# Fitting a nanobody to the surface of SdhE

How can a binder cover exposed hydrocarbon while accommodating the charges beside it? That is the problem posed by this largely helical site on the FAD assembly factor SdhE, from a Deltaproteobacteria bacterium. Leucine, valine and aromatic side chains lie among glutamates and arginines, which are costly to take out of water without a suitable partner.

Target sequence: MDEERDIIIKKIRFHASKRSSLELELVLNRFLDRCLESFDCDELLSVEKLLSVDDLELSKAIFRKKSPPVEMEHGLWQRILDSIYEDE

Starting nanobody (VHH): QVQLVESGGGLVQAGGSLTLSCVASGRSISGASMGWFRQAPGKEREFVAAITARRGSTNYADSVKGRFTISRDDAKNTVYLQMNSLKPEETAVYYCAAGVFLSRSSSPSDYHYWGQGTQVTVSS

This is the structural model for those sequences.
């Protein structure tokens, strides 16, 4: 359980770091730094799927606050947007 | 990955001026908020100035307002800090940082990439 979770978290961090857009990488890292430790396994799998989306589609979803580009648990997308846009 | 490299530090007399540069490599900074921080020996790293990506809105620590100016040239992938009327208490290592653009943040935790720093020494 903990080893599997750690593997998924490492994959998530890797994919977040591999963006061609610095702006996108920075907002993803802000989200992950704030939320990643709080996610259950199903949420982690949904985040991993989210990070498989290309920069253009993911940027549109985040910066234009559109619907999530992949299916996710109810409320998860809004938590992600809140973590990016909410001040301290 | 992006690498931030500060330059332009050195020894200057009180009342003098200095311009720091921060050159980014690896990726364009055009979508990032950029900031300058400084750390004196034995003290915590403190905010100096920030500039947002698209609008270029600026924020300054109260102690430097009117004397320091942050600017950016995205075509050169470079951020500048013009420091005028320098005081001995501004002796510190100055760091460039890149982070999220949403606010002119003064918190180090909002910046993900950091440079190695450049030493500024202001003699009385």
């Amino acid at each position: 359980m903990d080893e599997e979770r750690d593997i998924i978290i490492k994959k998530i961090r890797f994919h977040a770091s591999k963006r061609s857009s610095l702006e996108l990488e920075l907002v993803l890292n802000r989200f992950l730094d704030r939320c990643l430790e709080s996610f259950d396994c199903d949420e982690l799998l949904s985040v991993e799927k989210l990070l498989s989306v290309d920069d253009l589609e993911l940027s549109k979803a985040i910066f234009r606050k559109k619907s999530p580009p992949v299916e996710m648990e109810h409320g998860l997308w809004q938590r992600i947007l809140d973590s990016i846009y909410e001040d301290e | 990955q992006v690498q931030l490299v500060e330059s332009g530090g050195g020894l200057v007399q009180a009342g003098g001026s200095l311009t720091l540069s921060c050159v980014a490599s690896g990726r364009s900074i055009s979508g990032a908020s950029m900031g300058w921080f400084r750390q004196a020996p034995g003290k915590e790293r403190e905010f100096v100035a920030a500039i947002t990506a698209r609008r270029g809105s600026t924020n300054y620590a109260d102690s430097v307002k009117g004397r320091f100016t942050i600017s950016r040239d995205d075509a050169k992938n470079t951020v500048y800090l013009q420091m005028n009327s320098l005081k001995p208490e501004e002796t510190a290592v100055y760091y460039c940082a890149a982070g999220v653009f949403l606010s002119r943040s003064s918190s180090p935790s909002d910046y993900h990439y950091w440079g190695q720093g450049t030493q500024v020494t202001v003699s009385s």

All structures and binding outcomes here are computed by a model, and none has been measured experimentally. Residues are numbered sequentially along each chain, without an antibody numbering scheme. Substitutions are always in the binder, and each variant is made from and compared with the incumbent, the best design so far.

## G31H

What happens when CDR1 takes the substitution G31H?

Result: The variant underperforms in silico. G31 only grazes the target's E23, and with histidine there the model cannot place the binder with confidence. The ring may need more room than is available, or the loop may rely on glycine's flexibility. The starting design remains the incumbent.

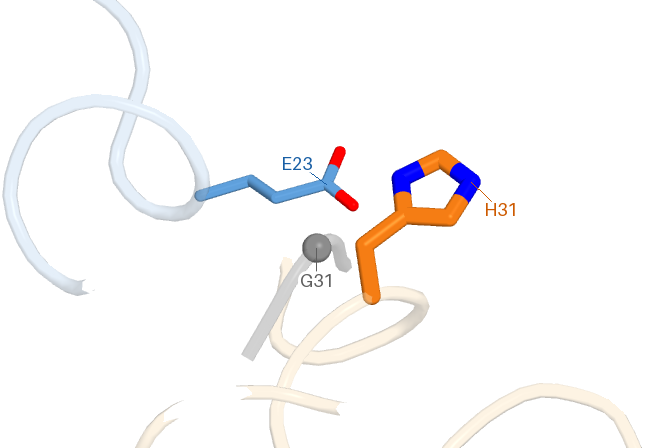
G31H near the target's E23, with the old side chain in gray, the new one in orange and target residues in blue. Here and below, any dashes link polar atoms that lie close in one sampled model; the text counts only contacts that most of the models share.

## R27F + Y113S

How does the binder fare with R27F + Y113S, in CDR1 and CDR3?

Result: Predicted binding is weaker, and the pair is dropped. R27 forms a salt bridge with the target's E25, hydrogen-bonds to the backbone of R19 and touches L22. Y113 lies against the target's L22, E25 and L26 and hydrogen-bonds to E25. Phenylalanine lacks arginine's polar groups and serine lacks tyrosine's reach, so either could be responsible. No reliable pose emerges.

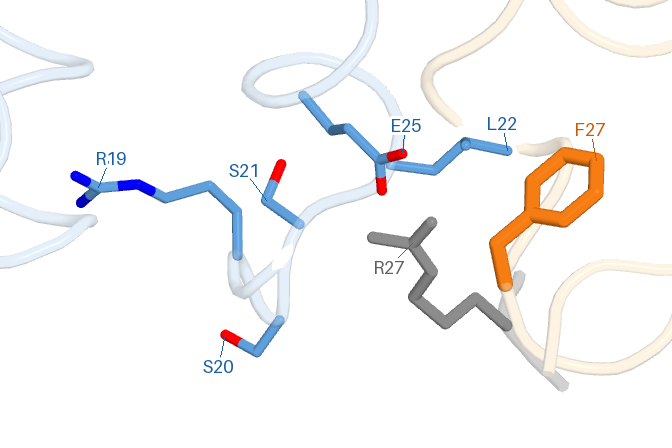
R27F, with the variant laid onto the earlier pose, beside the target's R19, S20, S21, L22 and E25.

## G99N + F101D

What do the CDR3 substitutions G99N + F101D do?

Result: They are predicted to weaken binding and are not kept. G99 just brushes the target's L26, while F101 rests on V27 and F63. The variant's placement is uncertain. Aspartate would bring a charge to a nonpolar patch, a plausible penalty, though asparagine may contribute too.

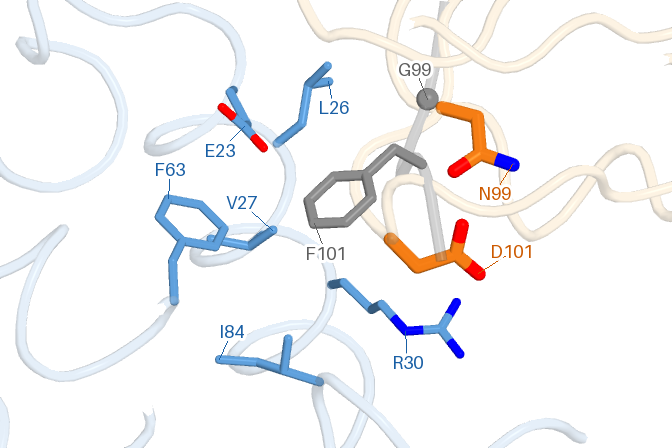
G99N + F101D laid onto the earlier pose, with target residues including L26, V27 and F63.

## A98I + H112L

What follows from A98I + H112L, both in CDR3?

Result: The combination is computed to be unfavorable and is set aside. A98 has only a glancing contact with the target's L26, whereas H112 touches L26 and N29 and hydrogen-bonds to N29. Leucine cannot make that bond, and isoleucine might crowd the loop. Without a trustworthy pose, both explanations are tentative.

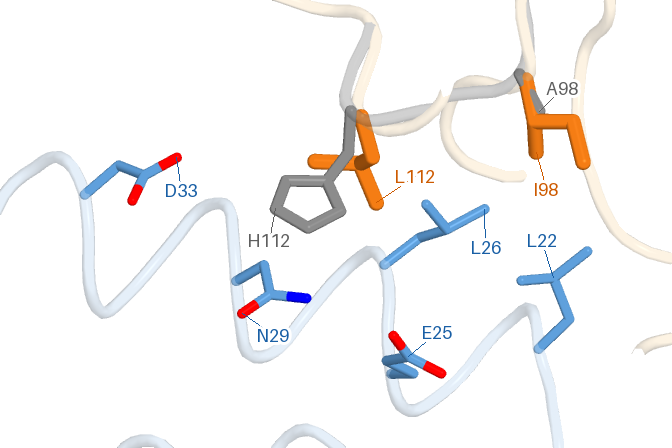
A98I + H112L laid onto the earlier pose, near the target's L22, E25, L26, N29 and D33.

## G99E

How does G99E behave on its own?

Result: This variant is predicted to bind more weakly, so glycine stays. The faint contact with the target's L26 gives way to an unresolved binding arrangement. Glutamate adds both bulk and charge beside a leucine, and either could be a poor fit at this CDR3 position.

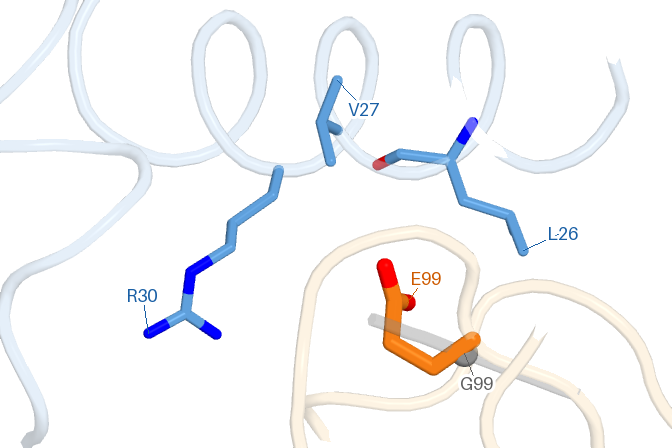
G99E laid onto the earlier pose, with the target's L26, V27 and R30.

## G31I + V100L

What is the effect of G31I in CDR1 with V100L in CDR3?

Result: The pair underperforms in silico and is discarded. Originally G31 skims the target's E23 and V100 lies against R30, but the variant has no dependable pose. The outcome echoes G31H, though the longer side chain at position 100 may also play a part.

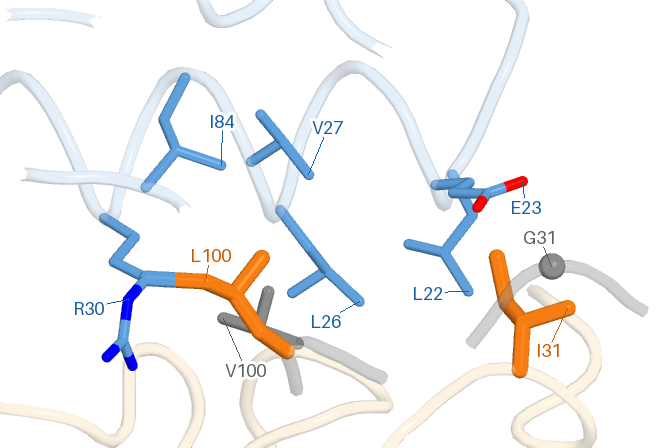
G31I + V100L, with target residues including E23, L26, V27 and R30.

## L102F

What does L102F do in CDR3?

Result: It is predicted to strengthen binding, and the variant becomes the incumbent. Leucine touches only the target's Y85, while phenylalanine reaches R30, I84, Y85 and E88. A broad, flat ring can cover both hydrophobic residues and the hydrocarbon stems of charged ones, which probably helps here. The binder's D110 also ceases to sit close to the like-charged E88 of the target.

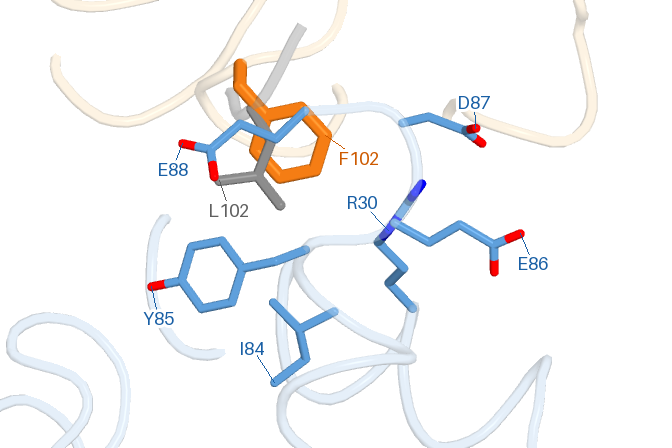
L102F among the target's R30, I84, Y85, E86, D87 and E88.

## F102I

How does F102I compare at the same position?

Result: Predicted binding is weaker, so F102 is retained. Isoleucine keeps the contact with the target's Y85 but loses R30, I84 and E88. Its footprint matches that of leucine, suggesting that hydrophobicity alone is insufficient and that the ring's size and shape matter.

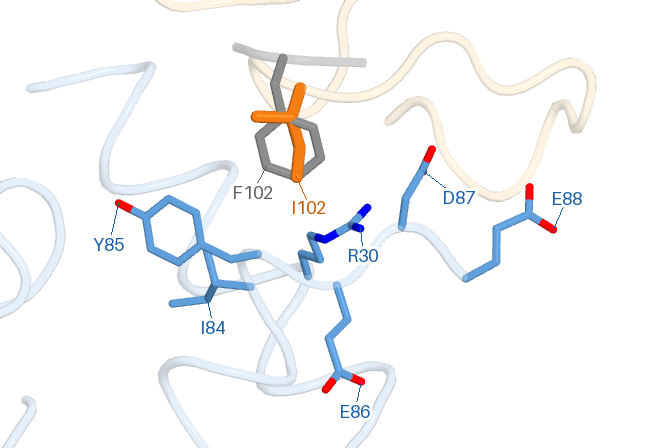
F102I beside the target's R30 and its I84 to E88 stretch.

## G99W

What happens with G99W in CDR3?

Result: The variant is predicted to bind far more weakly and is rejected. Glycine barely meets the target's L26, and tryptophan leaves the model unsure where the binder sits. Amide, acidic and aromatic replacements have now all appeared in weaker variants, which points to limited space or a backbone shape that needs glycine.

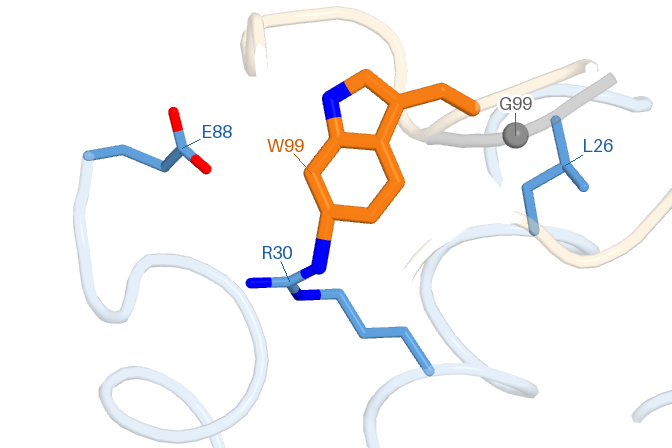
G99W with the target's L26, R30 and E88.

## R54K + H112R

How does R54K + H112R, in CDR2 and CDR3, affect the design?

Result: The variant outperforms the incumbent in silico, and both substitutions carry forward. K54 preserves the salt bridge that R54 makes with the target's E23. In the outgoing incumbent, H112 simply rests on the target's L26 and N29. R112 keeps those contacts and adds a hydrogen bond to N29 and a salt bridge with E25. Arginine's long stem and charged tip seem suited to this mixed surface, although neither substitution is tested alone.

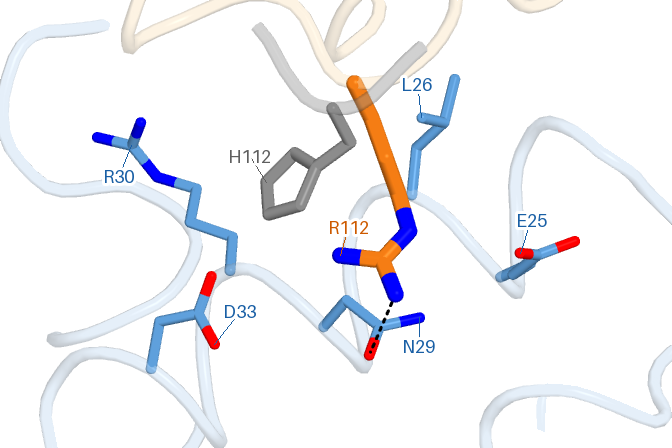
H112R with the target's E25, L26, N29, R30 and D33.

## R27N

What comes of R27N in CDR1?

Result: It is computed to be favorable and joins the incumbent. R27 bridges to the target's E25, hydrogen-bonds to the R19 backbone and touches S20 and L22. N27 gives up the salt bridge, hydrogen-bonds to the S20 backbone instead and still meets L22. Meanwhile, the backbone of the binder's Q1 gains a hydrogen bond to E25. A compact amide may fit this target loop more easily, and the salt bridge appears dispensable.

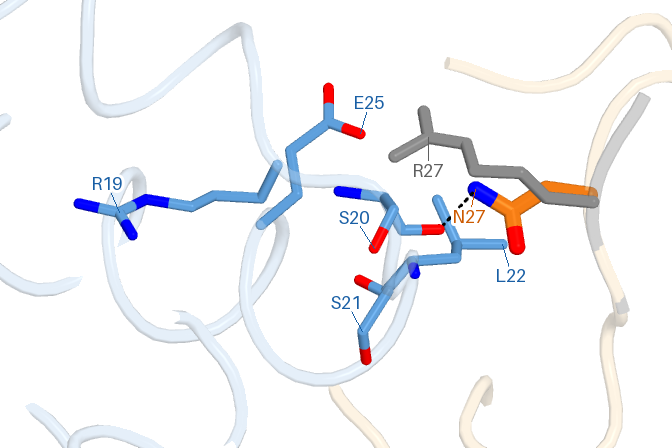
R27N beside the target's R19, S20, S21, L22 and E25.

## V100P + F102P

What do the CDR3 substitutions V100P + F102P bring?

Result: Predicted binding is far weaker, and neither is adopted. P100 maintains valine's contacts with the target's L26, V27 and R30. P102, however, only grazes R30, where phenylalanine covers R30, I84, Y85 and E88. Losing the aromatic ring is a likely cause, but either proline could also distort the loop.

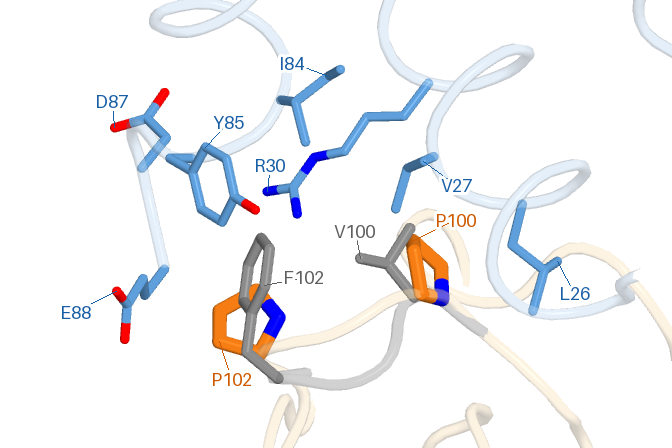
V100P + F102P, with target residues including L26, V27, R30, I84, Y85 and E88.

## F102Y + Y113F

What happens when F102Y + Y113F moves a hydroxyl group within CDR3?

Result: The exchange is predicted to weaken binding, so the incumbent stands. Y102 hydrogen-bonds to the target's R30 and the I84 backbone and lies against D87 and E88, but no longer meets Y85. F113 still covers the target's L22, E25 and L26, without the hydrogen bond to E25. Elsewhere, the binder's Q1 loses its bond to E25, and N27 gains one to the target's L22 backbone. The new bonds apparently fail to offset the losses, though the cost cannot be assigned to either substitution.

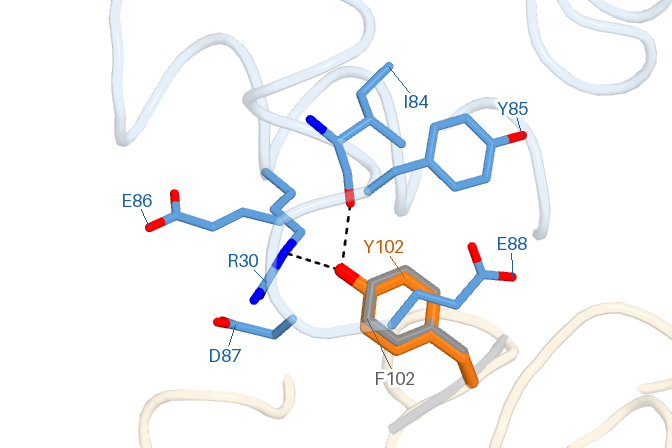
F102Y with the target's R30, I84, Y85, E86, D87 and E88.

## Y113H

How does Y113H fare in CDR3?

Result: Predicted binding is about the same, and tyrosine stays. Histidine keeps a hydrogen bond to the target's E25 but loses the packing against L22, E25 and L26. The binder's R112 regains a salt bridge with E25 that the incumbent lacks, while Q1 loses its bond there. These shifts may roughly cancel.

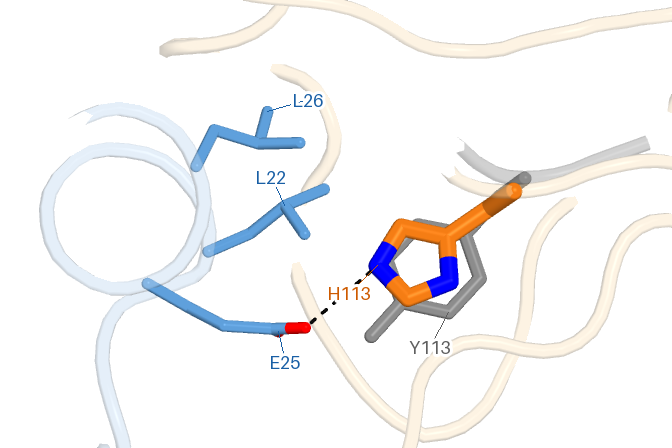
Y113H near the target's L22, E25 and L26.

## S28D + R55D

What follows from S28D + R55D, in CDR1 and CDR2?

Result: This variant is predicted to bind more tightly and takes over as the incumbent. Position 28 only brushes the target's L22 before and after, and neither residue at 55 has a consistent target contact. The binder's K54 switches its salt bridge from the target's E23 to E88. Direct contacts do not explain the gain, which might reflect altered loop shape or charge distribution.

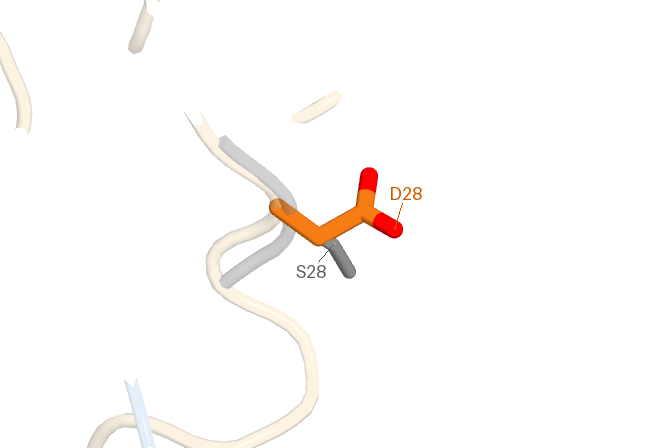
S28D, with no target residue close enough to be drawn.

## G31N + K54H

What is the effect of G31N + K54H, in CDR1 and CDR2?

Result: The variant underperforms by a wide margin in silico and is not kept. N31 rests more fully on the target's E23 than glycine does, but H54, shorter and usually neutral, loses the salt bridge with E88. The binder's A32 leaves the target's L22, F102 leaves E88, and F101 meets E23. The binder's D110 gains a salt bridge with R30 but again approaches the like-charged E88. Either substitution could drive this rearrangement.

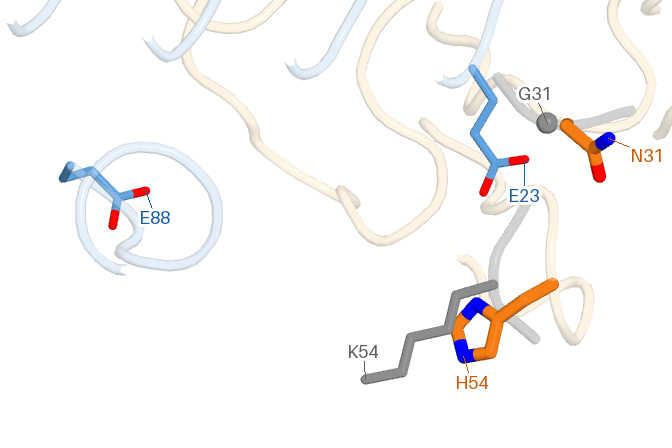
G31N + K54H with the target's E23 and E88.

## What does this target want from a binder?

The best design carries R27N + S28D + R54K + R55D + L102F + H112R. It far outperforms the starting design in silico, and its interface is modelled with confidence.

Final sequence: QVQLVESGGGLVQAGGSLTLSCVASGNDISGASMGWFRQAPGKEREFVAAITAKDGSTNYADSVKGRFTISRDDAKNTVYLQMNSLKPEETAVYYCAAGVFFSRSSSPSDYRYWGQGTQVTVSS

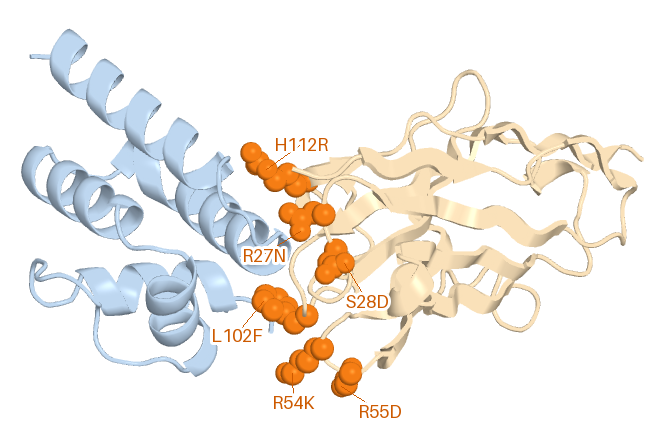
The whole final complex, with the target in pale blue, the binder in pale orange and the side chains that differ from the start as orange spheres.

The predictions favor a hydrophobic CDR3 center. The binder's V100 covers the target's L26, V27 and R30, and F101 covers V27, F63 and Y85. Position 102 gives the clearest preference: phenylalanine, which finally contacts the target's R30, Y85, D87 and E88, outperforms both leucine and isoleucine.

Around this center, the predictions favor side chains that combine packing with hydrogen bonding. N27 reaches the target's S20 backbone, R112 bonds to N29, and Y113 bonds to E25, with histidine a comparable alternative at 113. The binder's V2, N27, A32 and Y113 together cover the target's L22. A positive residue at 54 finds a target glutamate, and the aspartates at 28 and 55 are supported only as a pair.

The predictions argue against replacing the binder's G31 or G99. With less certainty, since the substitutions come in pairs, they also disfavor an acid at 101, prolines at 100 and 102, and loss of hydrogen-bonding ability at 112 or 113.